# Design review: a minibinder against a Ruminococcus DUF2262 protein

The target is a DUF2262 domain-containing protein from Ruminococcus, and the sequence used here may be a single domain of it. The site consists of an exposed strand edge, the sheet surface beside it, and a neighbouring helix and loops.

Target sequence: MFEYDESSELWIADLDNVIITCDELRDGYEEQALKIAENYASRLDEITDFLIKNGISDAFGEMTADELKDSLGVPQINIGNRTVSYTDHALDDSHIISFEYADSDLGSFMYLSIDG

Starting binder, 93 residues: SREDEEVERELLRRVREALEAVGVGEDKIEHVLARVRRIFERRRRRGRDSSSYTISLRSEEGGRTVRRTLEVAIYEDEDGRRRVEASATREVQ

This is the structural model for those sequences.
Amino acid sequence: MFEYDESSELWIADLDNVIITCDELRDGYEEQALKIAENYASRLDEITDFLIKNGISDAFGEMTADELKDSLGVPQINIGNRTVSYTDHALDDSHIISFEYADSDLGSFMYLSIDG
Amino acid sequence: SREDEEVERELLRRVREALEAVGVGEDKIEHVLARVRRIFERRRRRGRDSSSYTISLRSEEGGRTVRRTLEVAIYEDEDGRRRVEASATREVQ
Repeated sequence: MFEYDESSELWIADLDNVIITCDELRDGYEEQALKIAENYASRLDEITDFLIKNGISDAFGEMTADELKDSLGVPQINIGNRTVSYTDHALDDSHIISFEYADSDLGSFMYLSIDG
Repeated sequence: SREDEEVERELLRRVREALEAVGVGEDKIEHVLARVRRIFERRRRRGRDSSSYTISLRSEEGGRTVRRTLEVAIYEDEDGRRRVEASATREVQ
């Protein structure tokens, strides 16, 4: 499921609704990737609530949770360092949205970063 | 790369000071430092030496939500020297 991409120096698994990455392959990562892909849709409400509460509107203006959900696009999720990144969102074309999660099944979000 | 290591050390020092100034606990400081190091290394690897970004921290303190925002900037000045800036703000909600 994972294929190495030399330009990014990451292992990448494209699971349609999420793109899973890691710097090094480890046992259990394919199982983790599949579980995250299964859970992602059910985590979207928590993700958008987290983004709104941590100041996403400071960078992109006020919007509803539904508008934010529709704008995020497909995430890249690095399971080695537990970081979610939205690089192809529809909010602008100059910033990357990223944050960390503490739970292995994609929960308990923290450290929102807006990178421009 | 010796210059890169010096810039990284100065960056991490300034970030730590900024987070301490707004009362971030040691465990969270270490997490943020690791994240800042990863951003620095990724941008250097891709040939990009300047960056500007924020990192937001949210906590519950005494029944109130406190949000702290770290701002980081790395840029070249007019003399071609790399400069690092880090500051943080604290907001009670």

The binder's first strand pairs through backbone hydrogen bonds with target Leu112, Ile114 and Gly116. Its second helix lies across target Tyr111, Glu100 and Asp115, and its second strand reaches target Asn54 and Asp58.

All structures and outcomes here come from computation, not measurement. Each round alters the working design, the best variant so far, and its substitutions are carried forward only if the prediction improves.

## The pairing strand and the helix beside it

Round 1 makes Arg58→Gln in the binder's first strand, where the arginine rests against target Asn54, close to the like charge of target Lys53. Predicted affinity is essentially unchanged, and arginine stays. Glutamine only grazes both residues, so any relief from repulsion may be offset by lost packing.

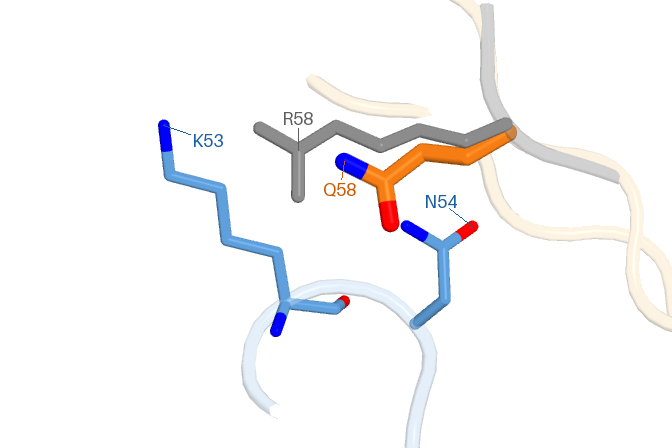
Binder Arg58→Gln beside target Lys53 and Asn54, with the old side chain in gray, the new one in orange and target residues in blue. The close-ups each come from a single predicted structure, whose polar contacts are dashed; the description keeps to bonds found in a majority of the models.

Round 2 tries Arg43→Val in the binder's second helix, replacing a salt-bridge partner of target Asp115. By the model, the variant is about as likely to bind as before, and it is not kept. Valine makes no lasting contact with the target, which suggests that this bridge contributes little.

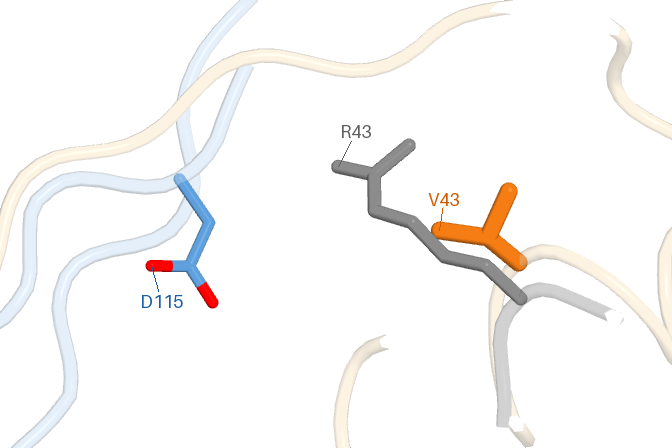
Binder Arg43→Val near target Asp115.

In round 3, Ile55→Lys changes a first-strand residue that lies against target Tyr111. Predicted affinity falls sharply. The model can no longer place the binder reliably, so there are no new contacts to inspect. A likely cause is the cost of burying a charge where a hydrocarbon side chain meets the aromatic ring.

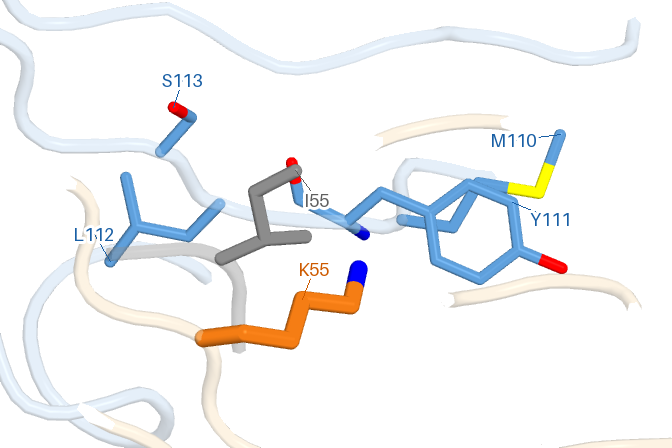
Binder Ile55→Lys with target Met110, Tyr111, Leu112 and Ser113.

Round 4 brings Tyr53→Glu to the same strand, where the tyrosine leans on target Asp115. Predicted binding holds level, and tyrosine remains. Glutamate still touches Asp115 and hydrogen-bonds to target Ser113, but it brings two negative charges together. Binder Arg43 also loses its salt bridge and binder Thr54 its backbone bond to Ser113, so gains and losses plausibly cancel.

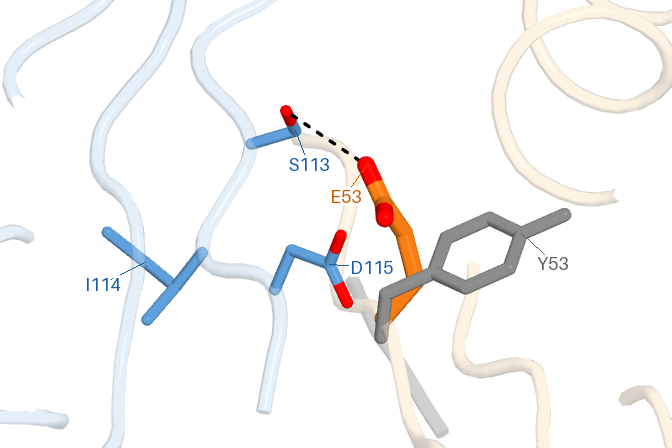
Binder Tyr53→Glu alongside target Ser113, Ile114 and Asp115.

Round 5 substitutes His31→Ile in the binder helix, at another contact with target Tyr111. This is predicted to impair binding severely, and no dependable bound arrangement emerges. The position may need a flat, polar ring, which branched, nonpolar isoleucine cannot imitate.

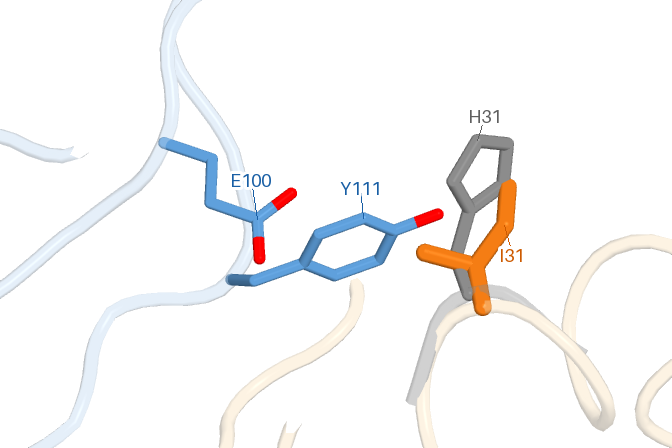
Binder His31→Ile with target Glu100 and Tyr111.

Round 6 makes Arg42→Tyr farther along the helix, where the arginine has no settled partner on the target. Predicted affinity rises, and Tyr42 enters the working design. The tyrosine has no settled partner either, so the contacts do not explain the gain.

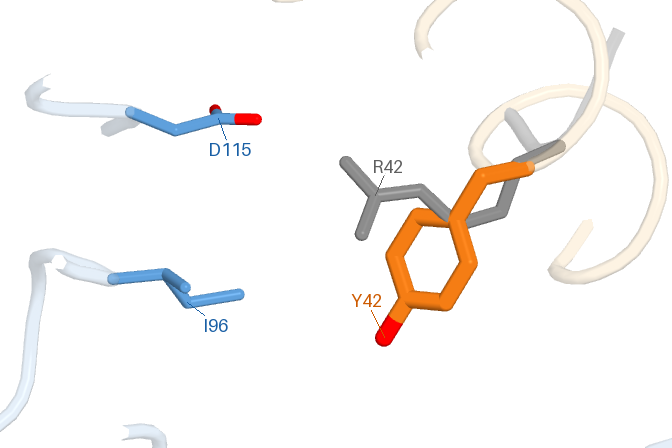
Binder Arg42→Tyr with target Ile96 and Asp115.

## The strand edge around target Ile114

Round 7 tests Thr54→Tyr at a binder residue whose backbone bonds to target Ser113 and Ile114. The substitution is predicted to weaken binding. Tyrosine keeps those bonds, lies against Ile114 and adds a hydrogen bond to the backbone of target Gly55. The added contacts do not account for the decline; perhaps compact, beta-branched threonine fits the paired strand better.

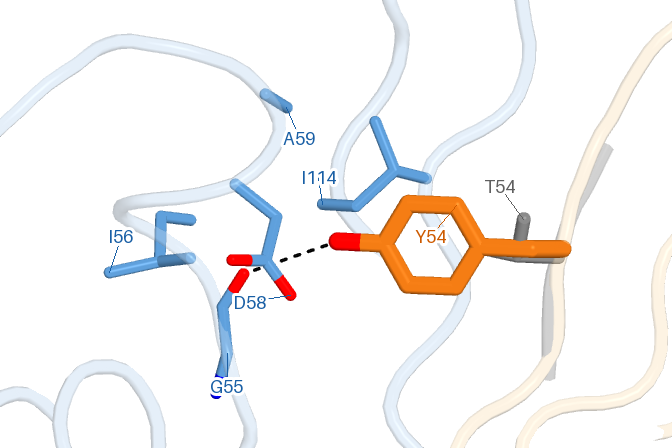
Binder Thr54→Tyr among target Gly55, Ile56, Asp58, Ala59 and Ile114.

Round 8 takes the same threonine, paired with target Ile114, and makes Thr54→Gly. The variant is far less likely to bind, by the model, which finds no convincing placement for it. Glycine is flexible and a poor strand former, so it probably loosens the backbone needed for pairing.

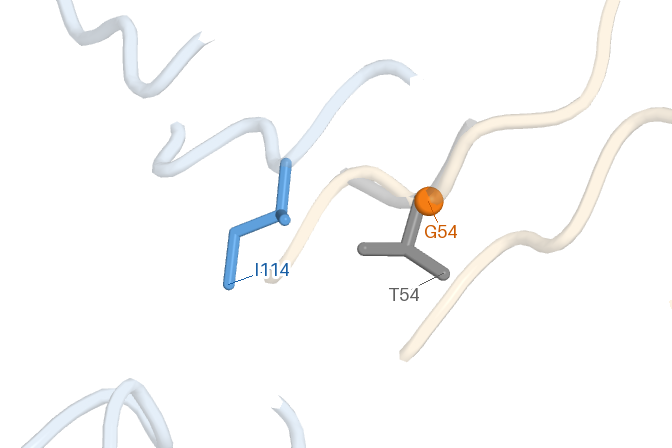
Binder Thr54→Gly opposite target Ile114.

## Target Tyr111 and the surrounding contacts

Round 9 combines His31→Phe/Arg45→Glu/Tyr53→Phe/Leu57→Phe. In the working design, binder His31 touches target Tyr111 and hydrogen-bonds to target Glu100, while binder Arg45 skims target Ser8 and Glu9. Binder Tyr53 and Leu57 rest on target Asp115 and Tyr111, respectively. Predicted affinity falls, and the set is dropped.

The phenylalanines preserve the packing on Tyr111 and Asp115, but position 31 loses Glu100, and Glu45 engages nothing consistently. Elsewhere on the binder, Arg35 gains a bond to target Ser113 as Thr54 loses its own, and Arg43 settles against Asp115. Losing the histidine's hydrogen bond would fit round 5, though no single substitution can be blamed.

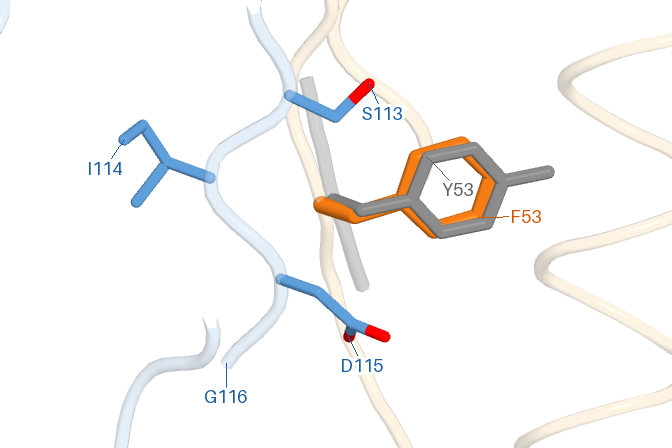
Binder Tyr53→Phe with target Ser113, Ile114, Asp115 and Gly116.

Round 10 reverses a charge in the binder helix with Lys28→Glu, where the lysine only brushes target Tyr111. This is predicted to strengthen binding, and Glu28 is carried forward. Glutamate sits against the tyrosine and hydrogen-bonds to it, probably because a carboxylate is a good acceptor for the phenolic hydroxyl.

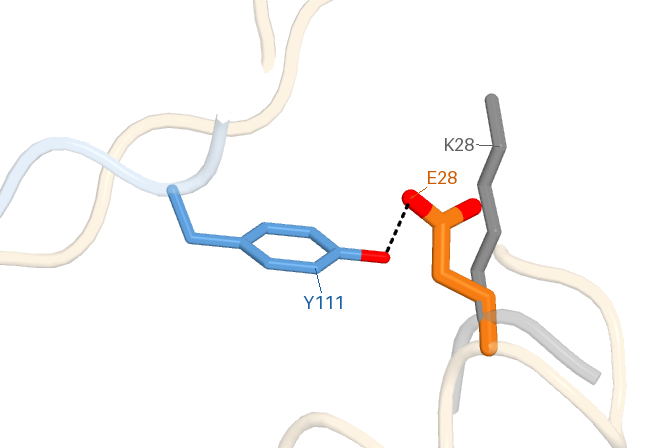
Binder Lys28→Glu beside target Tyr111.

Round 11 applies Glu28→Asp/Ile39→Met/Tyr42→Gln/Arg67→Met. Beforehand, binder Glu28 bonds to target Tyr111, binder Ile39 lightly meets target Ser113 and Asp115, binder Tyr42 has no fixed partner, and binder Arg67 forms a salt bridge with target Asp58. Predicted affinity hardly moves, so none is adopted.

Aspartate retains the Tyr111 interactions, Met39 grazes Asp115, Gln42 stays free, and Met67 trades the bridge for packing against target Asn54. Target Ser113 gains contacts with binder Arg35, Tyr53 and Ile55 but loses binder Thr54, and binder His31 no longer packs against target Glu100. The level result may conceal opposing effects.

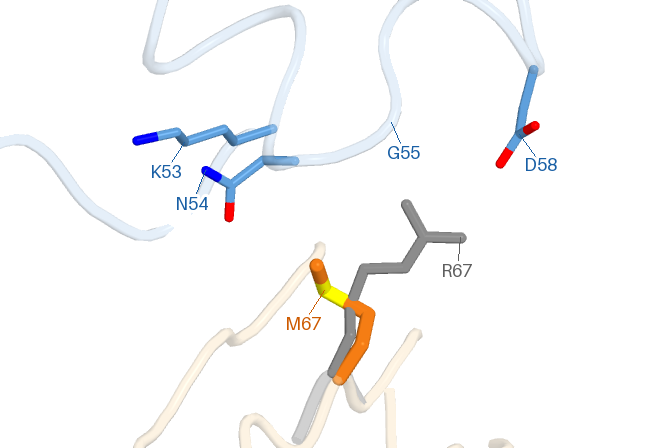
Binder Arg67→Met near target Lys53, Asn54, Gly55 and Asp58.

In round 12, Glu28→Gly replaces the binder glutamate that lies against target Tyr111 and bonds to it. Predicted affinity falls steeply. Glycine scarcely reaches the ring, and a new contact between binder Ser56 and target Leu112 does not compensate. The lost interactions and glycine's low helix propensity probably both contribute.

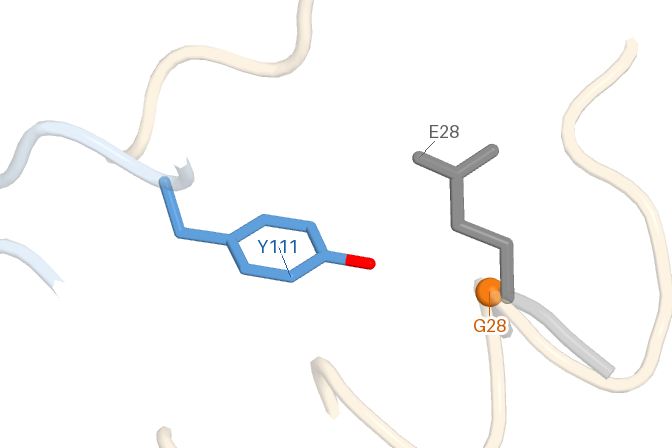
Binder Glu28→Gly next to target Tyr111.

## The flanks of the site

Round 13 makes Tyr42→Ile at a binder helix position still without a persistent target contact. By the model, the variant is less likely to bind. Isoleucine also finds no partner, so the preference for tyrosine again has no explanation in the contacts.

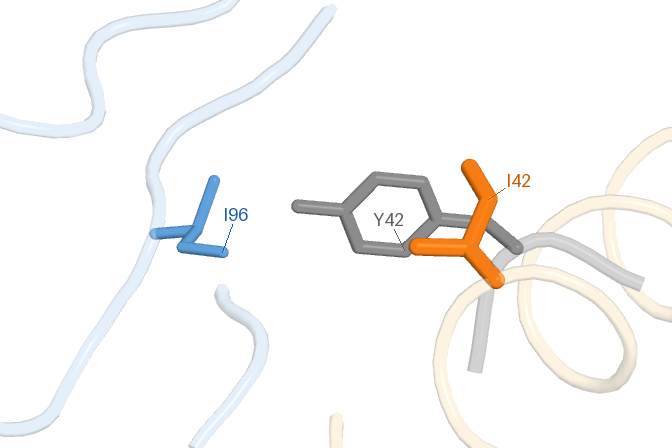
Binder Tyr42→Ile with target Ile96.

Round 14 introduces Arg67→Thr in the binder's second strand, where the arginine pairs with the charge of target Asp58. This is predicted to weaken binding greatly. Threonine has no regular contact with the target, and binder Ser56 loses a hydrogen bond to the backbone of target Asn54. Since methionine is tolerated within the round 11 set, reach toward this target helix may matter more than charge alone.

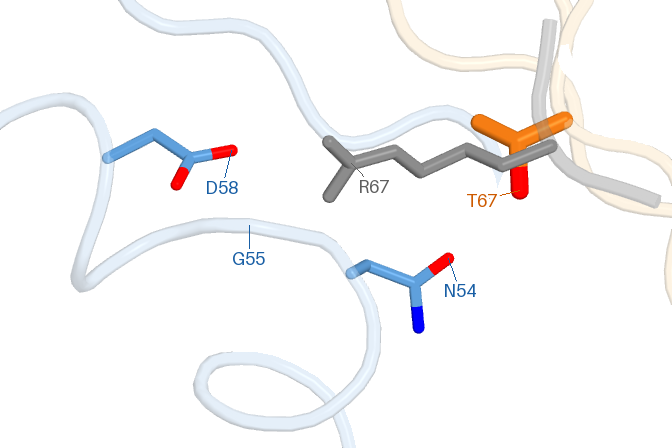
Binder Arg67→Thr with target Asn54, Gly55 and Asp58.

Round 15 returns to the binder residue whose backbone bonds to target Ser113 and Ile114, with Thr54→Arg. A large fall in predicted affinity follows. Arginine maintains the bonds and adds packing against Ile114, so lost contacts are not the cause. Alongside the tyrosine and glycine results, this suggests that threonine's small, strand-favoring shape is what counts.

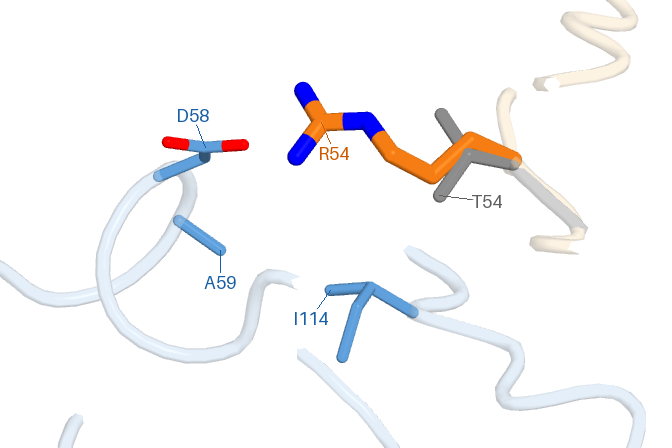
Binder Thr54→Arg near target Asp58, Ala59 and Ile114.

## The binder helix across the target sheet

Round 16 makes Arg38→Tyr, replacing a binder residue that touches target Asn81 and forms a salt bridge with target Glu100. The substitution is predicted to improve binding greatly and joins the working design. Tyrosine instead rests on target Asp23 and hydrogen-bonds to it. Binder Tyr42 now meets target Ser8 and Leu10, bonding to the Ser8 backbone, although binder Ser56 loses its bond to target Asn54. The gain plausibly comes from the helix engaging a wider patch.

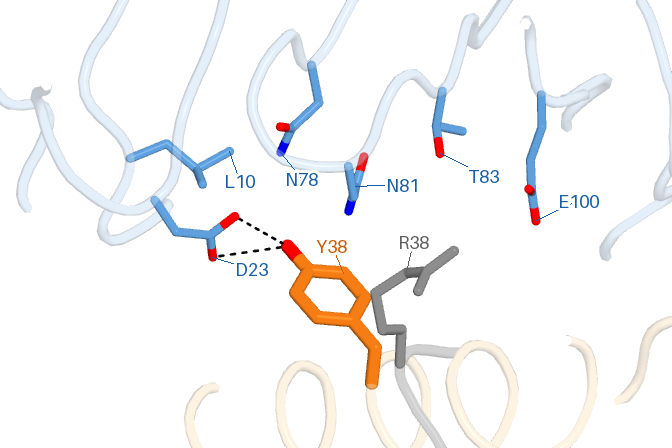
Binder Arg38→Tyr among target Leu10, Asp23, Asn78, Asn81, Thr83 and Glu100.

Round 17 combines Tyr38→Arg/Arg43→Phe/Tyr53→Thr/Ser56→Val. Going in, binder Tyr38 bonds to target Asp23, binder Arg43 skims target Asp115, binder Tyr53 lies on that same aspartate, and binder Ser56 pairs with target Leu112. Predicted affinity rises, and the whole set is kept.

The restored Arg38 touches target Asn81, while Phe43 covers target Ile96, Asp115 and Gly116. Thr53 hydrogen-bonds to Asp115, and Val56 keeps the backbone pairing while meeting target Asn54. Binder Val32 gains contact with target Tyr111, binder Arg35 shifts its bonding to the backbone of target Ser98 and to Ser113, and binder Tyr42 leaves target Ser8. Broader aromatic packing and beta-branched strand residues are plausible contributors, but their effects cannot be separated, and the return to Arg38 need not be helpful in itself.

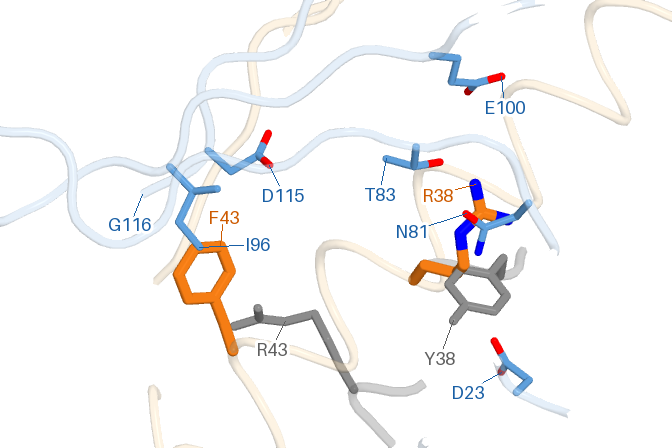
Binder Tyr38→Arg/Arg43→Phe with target Asp23, Asn81, Ile96, Glu100, Asp115 and Gly116.

Round 18 tries Val32→Trp, where the binder valine now sits against target Tyr111. The variant is much less likely to bind, by the model. Tryptophan still contacts the ring, and binder Arg35 gains contacts with it and with target Ser98, but binder Glu28 and His31 both lose Tyr111. The bulky indole appears to crowd out its neighbours.

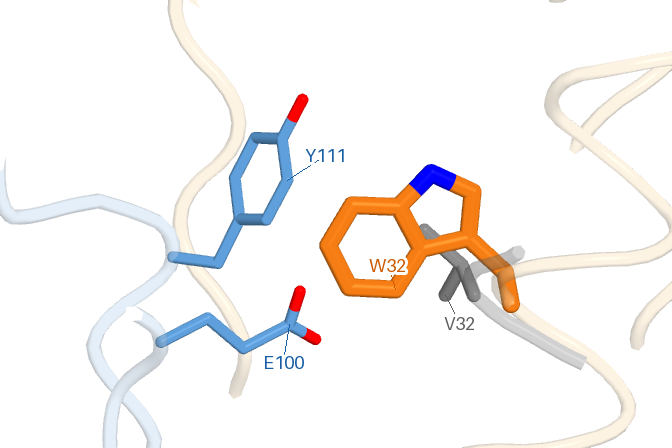
Binder Val32→Trp beside target Glu100 and Tyr111.

## The second strand and the target helix

Round 19 repeats Arg67→Thr in the current working design, where the binder arginine touches target Asn54 and bonds to the backbone of target Lys53. Predicted affinity stays about the same, and arginine is retained. Threonine again stands clear of the target. The contrast with round 14 may arise because the Asp58 bridge is already absent and the newer contacts, including binder Val56 against Asn54, make Arg67 less necessary.

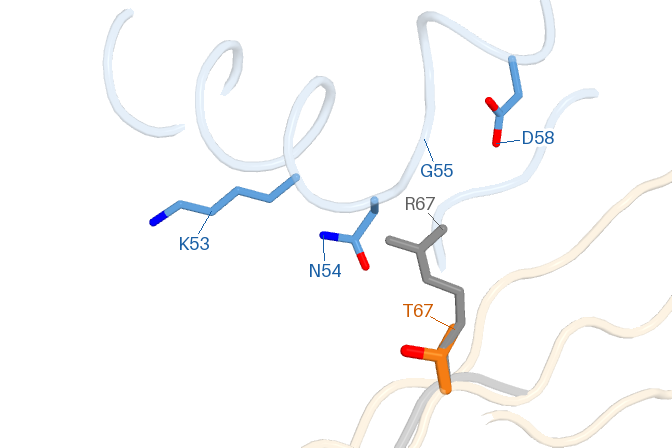
Binder Arg67→Thr with target Lys53, Asn54, Gly55 and Asp58.

## The interface as a whole

The best design overall is the one from round 17. It differs from the start by Lys28→Glu/Arg42→Tyr/Arg43→Phe/Tyr53→Thr/Ser56→Val, has a confidently modelled interface, and is far more likely to bind, by the model.

Final sequence: SREDEEVERELLRRVREALEAVGVGEDEIEHVLARVRRIFEYFRRRGRDSSSTTIVLRSEEGGRTVRRTLEVAIYEDEDGRRRVEASATREVQ

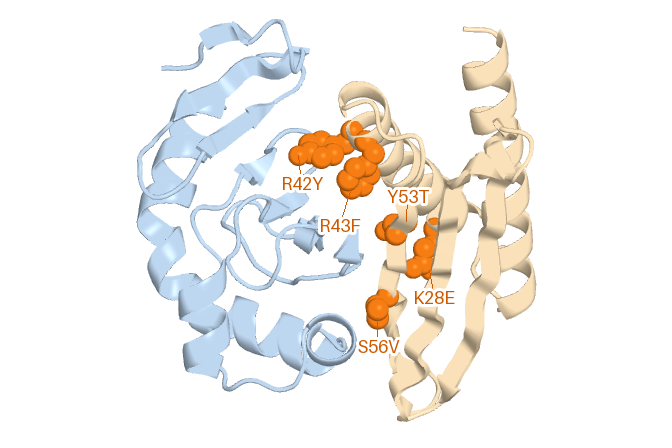
The whole final complex, with the target in pale blue, the binder in pale orange and side chains that differ from the start as orange spheres.

The predictions favor a binder that closely surrounds target Tyr111. That means a hydrogen-bond acceptor such as glutamate at binder position 28, histidine at 31, a small nonpolar residue at 32, and hydrophobic side chains at 55 and 57. Binder Arg35 bridges to nearby target Glu100, though it is never varied.

They also favor a well-ordered binder strand, from position 52 to 56, paired with target Leu112 through Gly116. Threonine is preferred at 54, and the best design also has beta-branched residues at 53 and 56. Along the binder helix, aromatic residues fare well: tyrosine at 42 and tyrosine at 38 each help as single substitutions, while phenylalanine at 43 belongs to a favorable set. Tyr38 and Phe43 remain untested together. A long side chain at binder position 67 appears to matter in one setting and to be dispensable in another.

The predictions argue against glycine at binder positions 28 and 54, isoleucine at 31 and 42, lysine at 55, and bulky side chains at 32 and 54, even where the larger residue adds contacts.